The binder covers a largely hydrophobic surface on a HypC/HybG/HupF family hydrogenase formation chaperone, where the target's strands and loops meet its C-terminal helix. Glutamates and an arginine add charge to the patch.

Target: MCLAIPARVVEINGSNAKVDFGGAFRNVNVSLVDAKKDDYVLVHAGYAIQVMDEKEANETLKLWEEMLGK

Starting minibinder, 75 residues: SEEEEEEEEIKRAILEVLEAGEGSPSEMLKELARRISRIARKHGISPERLKKLVPRTMATIVDEEAEEEEEKKNQ

Computed backbone of the complex, before any changes:
């Protein structure tokens, strides 16, 4: 069973985007969503499958910072 | 190596939390935080190392999922 992992969009080139998992970068396909630079997206199987709304994204970022000790 | 054991244990925790698929993304991350904190205490992993290890592990999972989907297309 796969899962959706949150990441921040740092660069978009056509149907592909570079996303940031907190210091680890990967290229993912964004053709399924309307993602823009600095959006947070949920990634599954190399695809961005959902753009997180701003409130949820901010809450997720706070949880990550708490988990990692910052 | 010890680092490889730590990374594997973190990977298993991430996969178990997300495979259970219960609750919102925030609830899943809270559970993951609990599991990762337990692993860090068990192995003495500093917050500095954890900040590098967790994102690397997540990126590895994404790579593996993408490879699995590619294999399904070829089958």
């Amino acid at each position: 069973m796969c899962l959706a992992i949150p990441a921040r969009v740092v660069e978009i080139n056509g149907s592909n985007a570079k996303v940031d998992f907190g210091g680890a970068f990967r290229n993912v396909n964004v053709s399924l969503v309307d993602a823009k630079k600095d959006d947070y997206v949920l990634v599954h199987a190399g695809y961005a499958i959902q753009v997180m709304d701003e409130k949820e994204a901010n809450e997720t970022l706070k949880l990550w910072e708490e988990m990692l000790g910052k | 190596s010890e680092e490889e054991e730590e990374e594997e244990e973190i990977k298993r925790a991430i996969l178990e939390v997300l495979e259970a698929g219960e609750g919102s993304p925030s609830e899943m991350l809270k559970e993951l935080a609990r599991r990762i904190s337990r692993i860090a205490r068990k192995h003495g992993i500093s917050p500095e190392r954890l900040k590098k290890l967790v994102p690397r592990t997540m990126a590895t999972i994404v790579d593996e999922e993408a490879e699995e989907e590619e294999e399904k297309k070829n089958q």

The binder's second helix lies against the target's helix, while its third reaches from target Leu68 across Ile5, Phe21 and Arg26. All structures and binding effects described here are computed predictions, not laboratory measurements. Every edit is to the binder, and each variant builds on the best so far, called the working design.

## Positions 33, 47 and 51

What comes of lysine in place of Ala33, serine in place of Pro47 and arginine in place of Lys51? Ala33 touches target Met67; Lys51 meets target Leu68, which Pro47 grazes.

The variant outperforms the start in silico and becomes the working design. Lys33 reaches target Glu66 as well as Met67, plausibly pairing opposite charges, while the other two keep their partner.

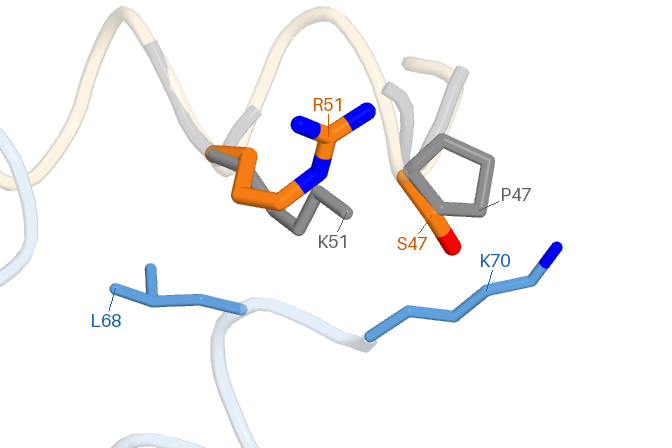
Arginine in place of Lys51 and serine in place of Pro47 near target Leu68 and Lys70, with old side chains gray, new ones orange and target residues blue. Throughout, dashed lines are the polar contacts of just the one model drawn; the description keeps to bonds found in a majority of the models.

## Positions 26 and 33

How about phenylalanine in place of Ser26 and asparagine in place of Lys33? Ser26 hydrogen-bonds to target Glu56 and Glu59; Lys33 touches target Glu66 and Met67.

This pair underperforms badly in silico, with no reliable placement. Crowding by the ring or asparagine's shorter reach could be responsible.

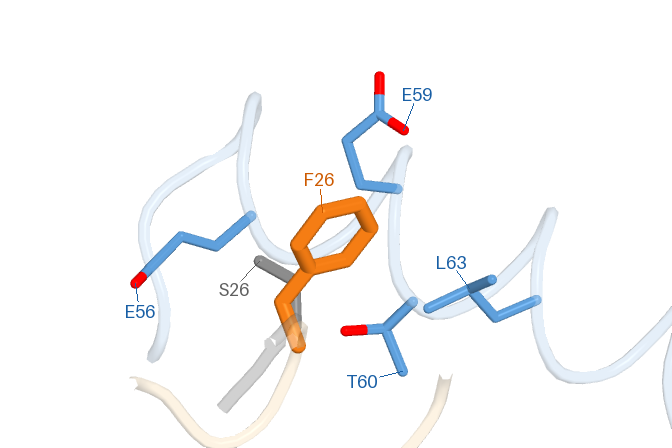
Phenylalanine in place of Ser26, near target Glu56 and Glu59.

## Positions 22 and 62

What about methionine in place of Glu22, which lacks steady contacts, and glutamate in place of Val62, which touches target Ile5, Phe21 and Val43?

The variant underperforms in silico. The binder shifts, and Glu62 keeps only target Phe21 while hydrogen-bonding to target Ala45's backbone. Charge probably suits this greasy patch poorly.

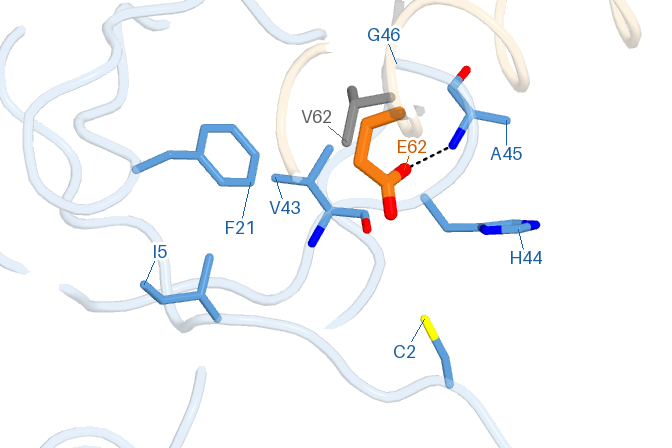
Glutamate in place of Val62, near target Ile5, Phe21, Val43 and Ala45.

## Positions 18, 26, 32 and 59

What follows from lysine in place of Leu18, threonine in place of Ser26, arginine in place of Leu32 and valine in place of Ala59? Their respective target partners are Leu3 and Ile5; Glu56 and Glu59; Met67; and Phe21 and Arg26.

In silico the set underperforms severely and finds no convincing fit. Putting charges at two hydrophobic contacts is a likely cause.

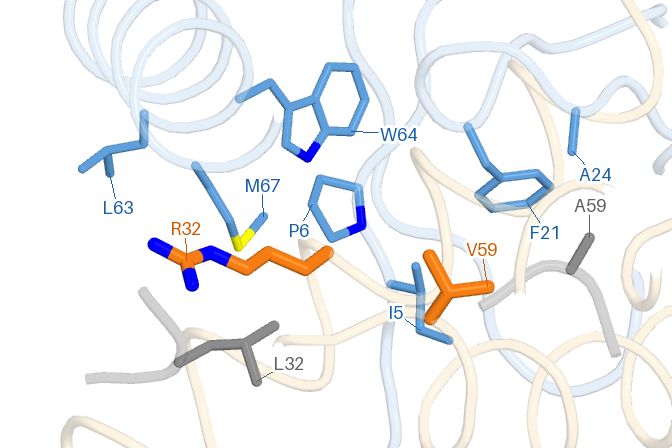
Valine in place of Ala59 and arginine in place of Leu32, overlaid on the earlier pose near target Phe21 and Met67.

## Positions 36, 47, 50 and 73

What happens with glutamate in place of Ile36, threonine in place of Ser47, valine in place of Leu50 and arginine in place of Lys73? Ile36 has no steady partner, Ser47 and Leu50 graze target Leu68, and Lys73 grazes target Tyr47.

The variant roughly matches the working design in silico and is not kept. None of the new residues holds a contact, suggesting peripheral positions.

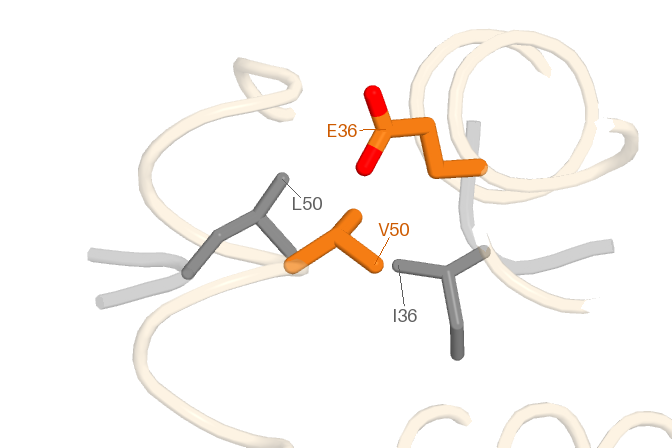
Valine in place of Leu50 and glutamate in place of Ile36, with the old binder overlaid on the new pose.

## Positions 51, 59 and 62

How does the binder take methionine in place of Arg51, glutamate in place of Ala59 and methionine in place of Val62? Arg51 touches target Leu68; the others cover the patch around target Phe21.

It underperforms heavily in silico, without a dependable pose. Longer side chains at 59 and 62 may not fit against the strands.

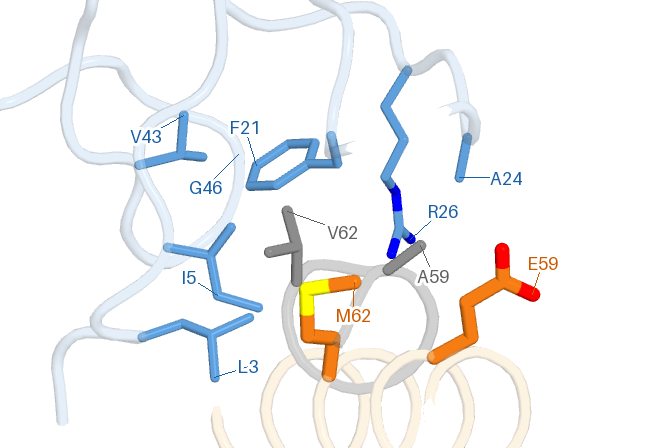
Methionine in place of Val62 and glutamate in place of Ala59, near target Ile5, Phe21 and Arg26.

## Positions 18, 32, 47 and 58

What of isoleucine in place of Leu18, phenylalanine in place of both Leu32 and Met58, and lysine in place of Ser47? Leu18 touches target Leu3 and shares target Ile5 with Met58; Leu32 meets target Met67, and Ser47 skims target Leu68.

This combination underperforms in silico. Both rings reach target Leu3 and Trp64, but the binder shifts and Lys33 loses target Glu66. The bulk may displace the second helix.

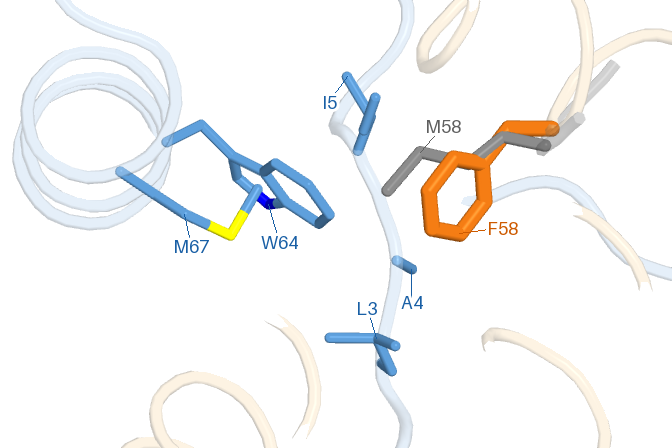
Phenylalanine in place of Met58, near target Leu3, Ile5 and Trp64.

## Positions 26, 30, 37 and 60

What results from valine in place of Ser26, arginine in place of Lys30, lysine in place of Ser37 and aspartate in place of Thr60? Ser26 hydrogen-bonds to target Glu56 and Glu59, Lys30 touches target Leu63, Ser37 lacks a steady partner, and Thr60 brushes target Arg26.

The variant outperforms the working design in silico, and all four edits carry forward. Arg30, Asp60 and the existing Lys33 form salt bridges with target Glu59, Arg26 and Glu66, respectively. Lys37 hydrogen-bonds to the backbone of target Glu66 and Met67, near the helix end, where exposed carbonyls typically welcome positive charge. These pairings probably outweigh the hydrogen bonds that Val26 gives up.

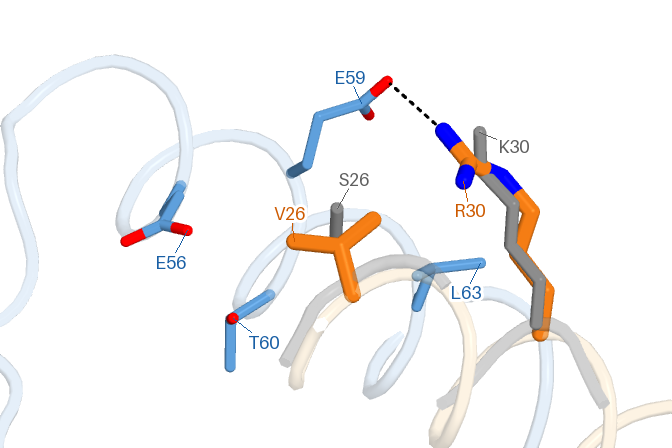
Valine in place of Ser26 and arginine in place of Lys30, near target Glu56, Glu59 and Leu63.

## Positions 18, 37, 65 and 71

How about valine in place of Leu18, phenylalanine in place of Lys37, leucine in place of Glu65 and arginine in place of Glu71? Leu18 touches target Leu3 and Ile5, Lys37 bonds to the target's helix end, Glu65 bonds to target Ala45's backbone, and Glu71 is unengaged.

In silico, these edits underperform. Both sets of backbone hydrogen bonds vanish and Val18 misses target Ile5. Phenylalanine's inability to cap the helix is one plausible cost.

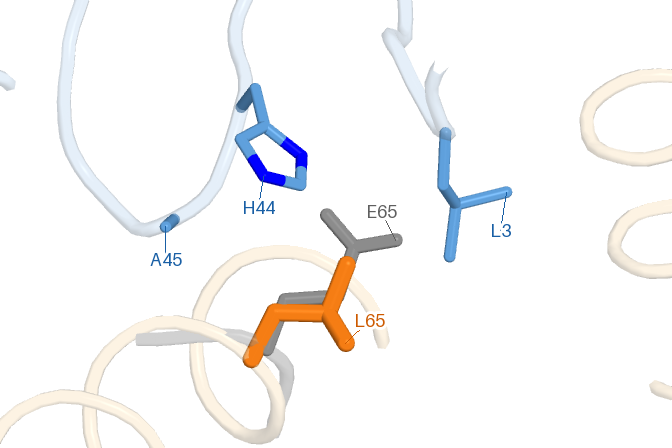
Leucine in place of Glu65, near target Leu3 and Ala45.

## Positions 37 and 55

What comes of histidine in place of Lys37, at the target's helix end, and isoleucine in place of Pro55, which rests on target Gly22, Gly23, Ala24 and Leu68?

The pair underperforms by a wide margin in silico. His37 keeps the bond to target Met67 but not Glu66, and Ile55 trades target Gly23 for Trp64. Compact proline may fit the loop better, though the contacts hardly explain so large a drop.

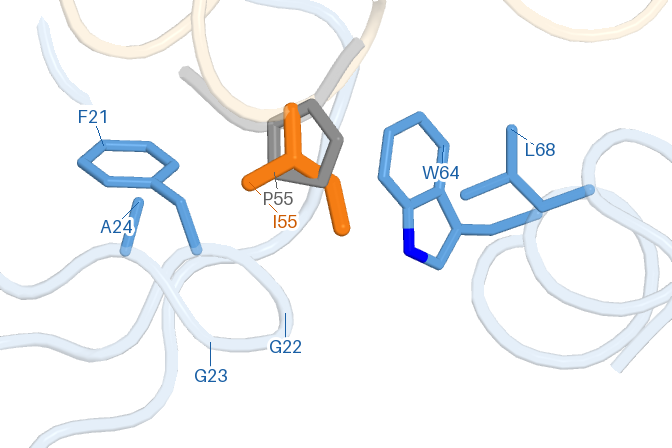
Isoleucine in place of Pro55, near target Gly22, Gly23 and Trp64.

## Positions 29, 51 and 65

What about alanine in place of Leu29, methionine in place of Arg51 and histidine in place of Glu65? Leu29 touches target Pro6, Thr60 and Leu63; the others hydrogen-bond to the target backbone at Leu68 and Ala45.

The result underperforms in silico. Ala29 reaches only target Leu63, probably leaving a gap, and both backbone bonds disappear, as does Arg30's salt bridge.

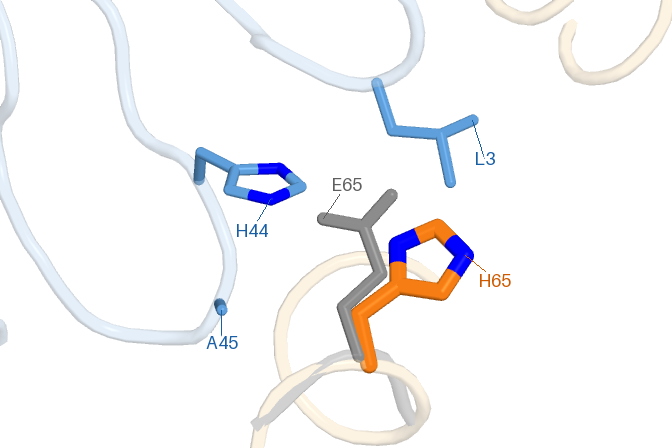
Histidine in place of Glu65, near target Leu3 and Ala45.

## Positions 23 and 65

What happens with proline in place of Gly23, a loop residue without steady contacts, and leucine in place of Glu65, which touches target Leu3 and Ala45?

This variant outperforms in silico and becomes the working design. Neither new residue holds a contact, although Pro25 gains target Pro6 and Leu29 gains target Trp64. Proline may stiffen the loop, but neither edit is tested alone.

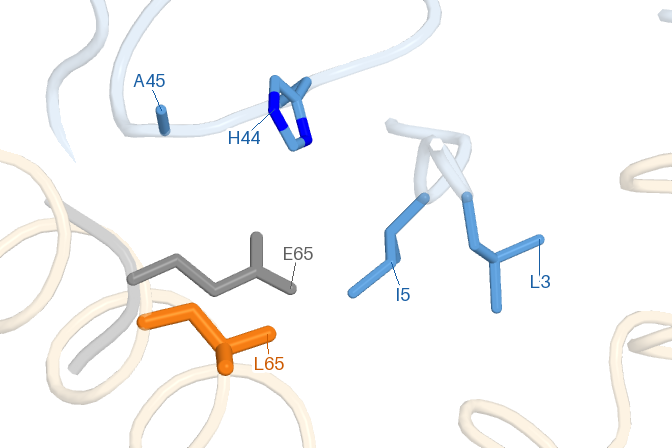
Leucine in place of Glu65, with target Leu3, Ile5 and Ala45.

## Positions 37, 43 and 47

How does the binder fare with serine in place of Lys37, tyrosine in place of His43 and proline in place of Ser47? Lys37 engages target Glu66 and Met67, His43 has no steady partner, and Ser47 skims target Leu68 and Gly69.

It underperforms in silico. Tyr43 and Pro47 contribute little contact, and Ser37 seems too short to reach the target's helix end.

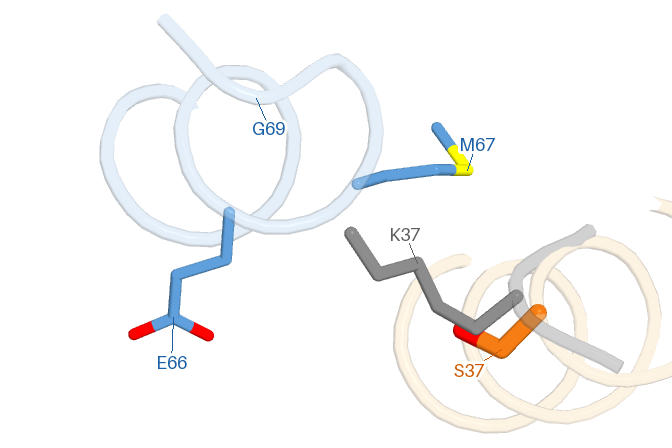
Serine in place of Lys37, with target Glu66 and Met67.

## Positions 33 and 54

What of methionine in place of Lys33, which pairs with target Glu66, and leucine in place of Val54, which touches target Leu68?

In silico the variant underperforms sharply. Met33 keeps the same neighbors without the salt bridge, Leu54 adds target Met67, and Lys37 loses its backbone bond. Lost charge pairing, crowding or both may be to blame.

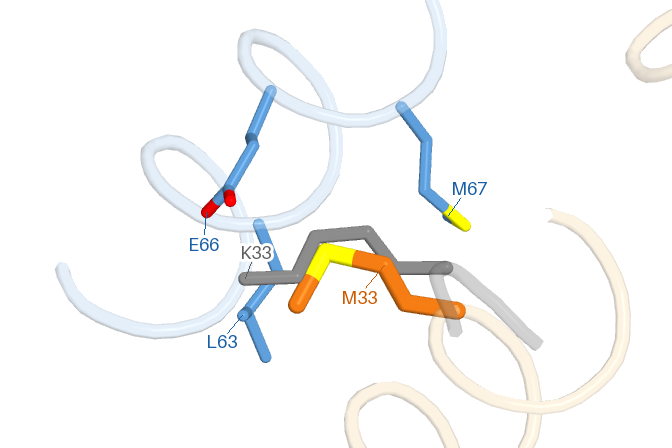
Methionine in place of Lys33, near target Leu63, Glu66 and Met67.

## Positions 26, 54, 59 and 66

What follows from glutamine in place of both Val26 and Ala66, isoleucine in place of Val54 and phenylalanine in place of Ala59? In that order, their target partners are Glu56 and Glu59; Ala45; Leu68; and Arg26.

The set underperforms greatly in silico, and no trustworthy arrangement emerges. Each variant enlarging Ala59 has ended this way, suggesting little room there.

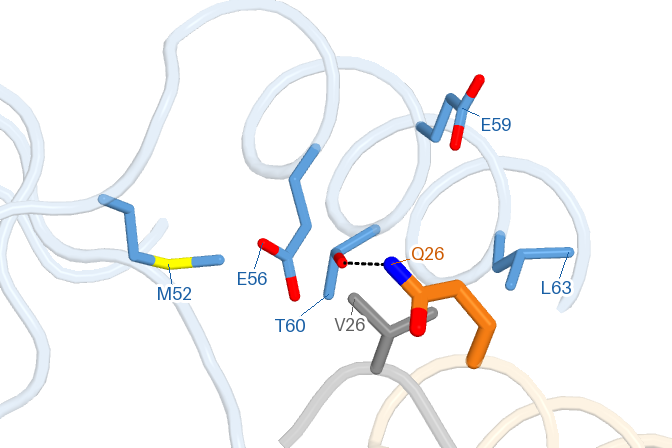
Glutamine in place of Val26, near target Glu56 and Glu59.

## Positions 17, 21, 32 and 33

How about leucine in place of Val17, methionine in place of Gly21, tryptophan in place of Leu32 and valine in place of Lys33? Val17 is unengaged, Gly21 grazes target Met1, Leu32 touches target Met67, and Lys33 pairs with target Glu66.

This variant underperforms drastically in silico and cannot be placed reliably. Tryptophan may be too bulky, and valine cannot form the salt bridge.

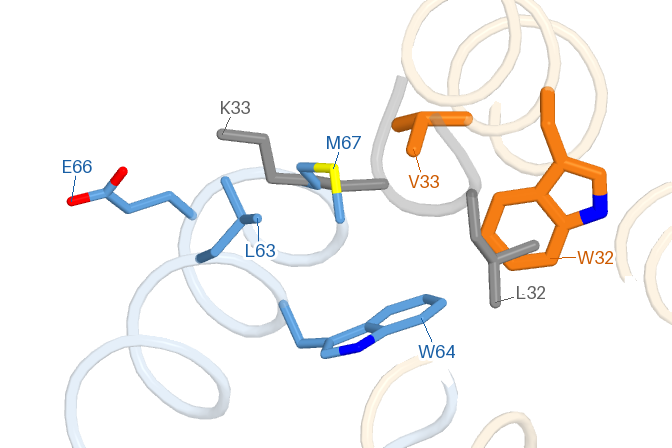
Valine in place of Lys33 and tryptophan in place of Leu32, near target Trp64, Glu66 and Met67.

## What the predictions favor

The best design combines the edits of the first, eighth and twelfth variants. It far outperforms the start in silico, with a confidently predicted interface.

Final sequence: SEEEEEEEEIKRAILEVLEAGEPSPVEMLRELKRRIKRIARKHGISSERLRKLVPRTMADIVDELAEEEEEKKNQ

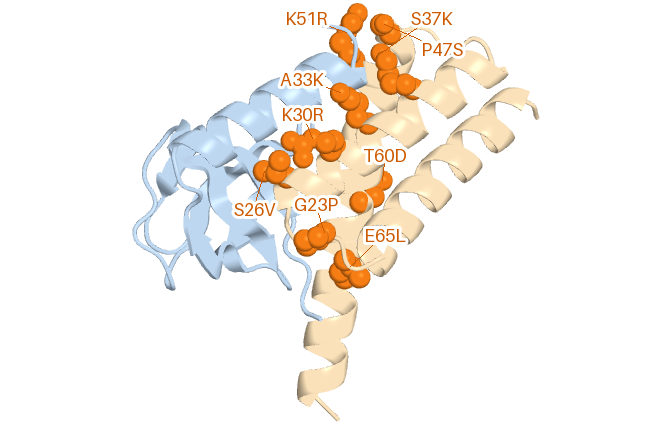
The final complex, with the target pale blue, the binder pale orange and side chains that differ from the start as orange spheres.

Because edits come in groups, preferences at single positions are inferences. The predictions favor a hydrophobic center of moderately sized side chains: binder Leu18, Met58 and Val62 around target Ile5; binder Leu29, Leu32 and Val54 along the target's helix; and the binder's compact Pro55 and Ala59 against the target stretch from Gly22 to Arg26.

Around that center, they favor complementary charges. The binder's long, positive Arg30, Lys33 and Lys37 reach the target's Glu59, Glu66 and helix-end backbone, while its Asp60 and Asp63 pair with target Arg26. They argue against charges or aromatic bulk in the center, enlarging binder positions 54, 55 or 59, shrinking Leu29, and giving up the lysines at 33 and 37.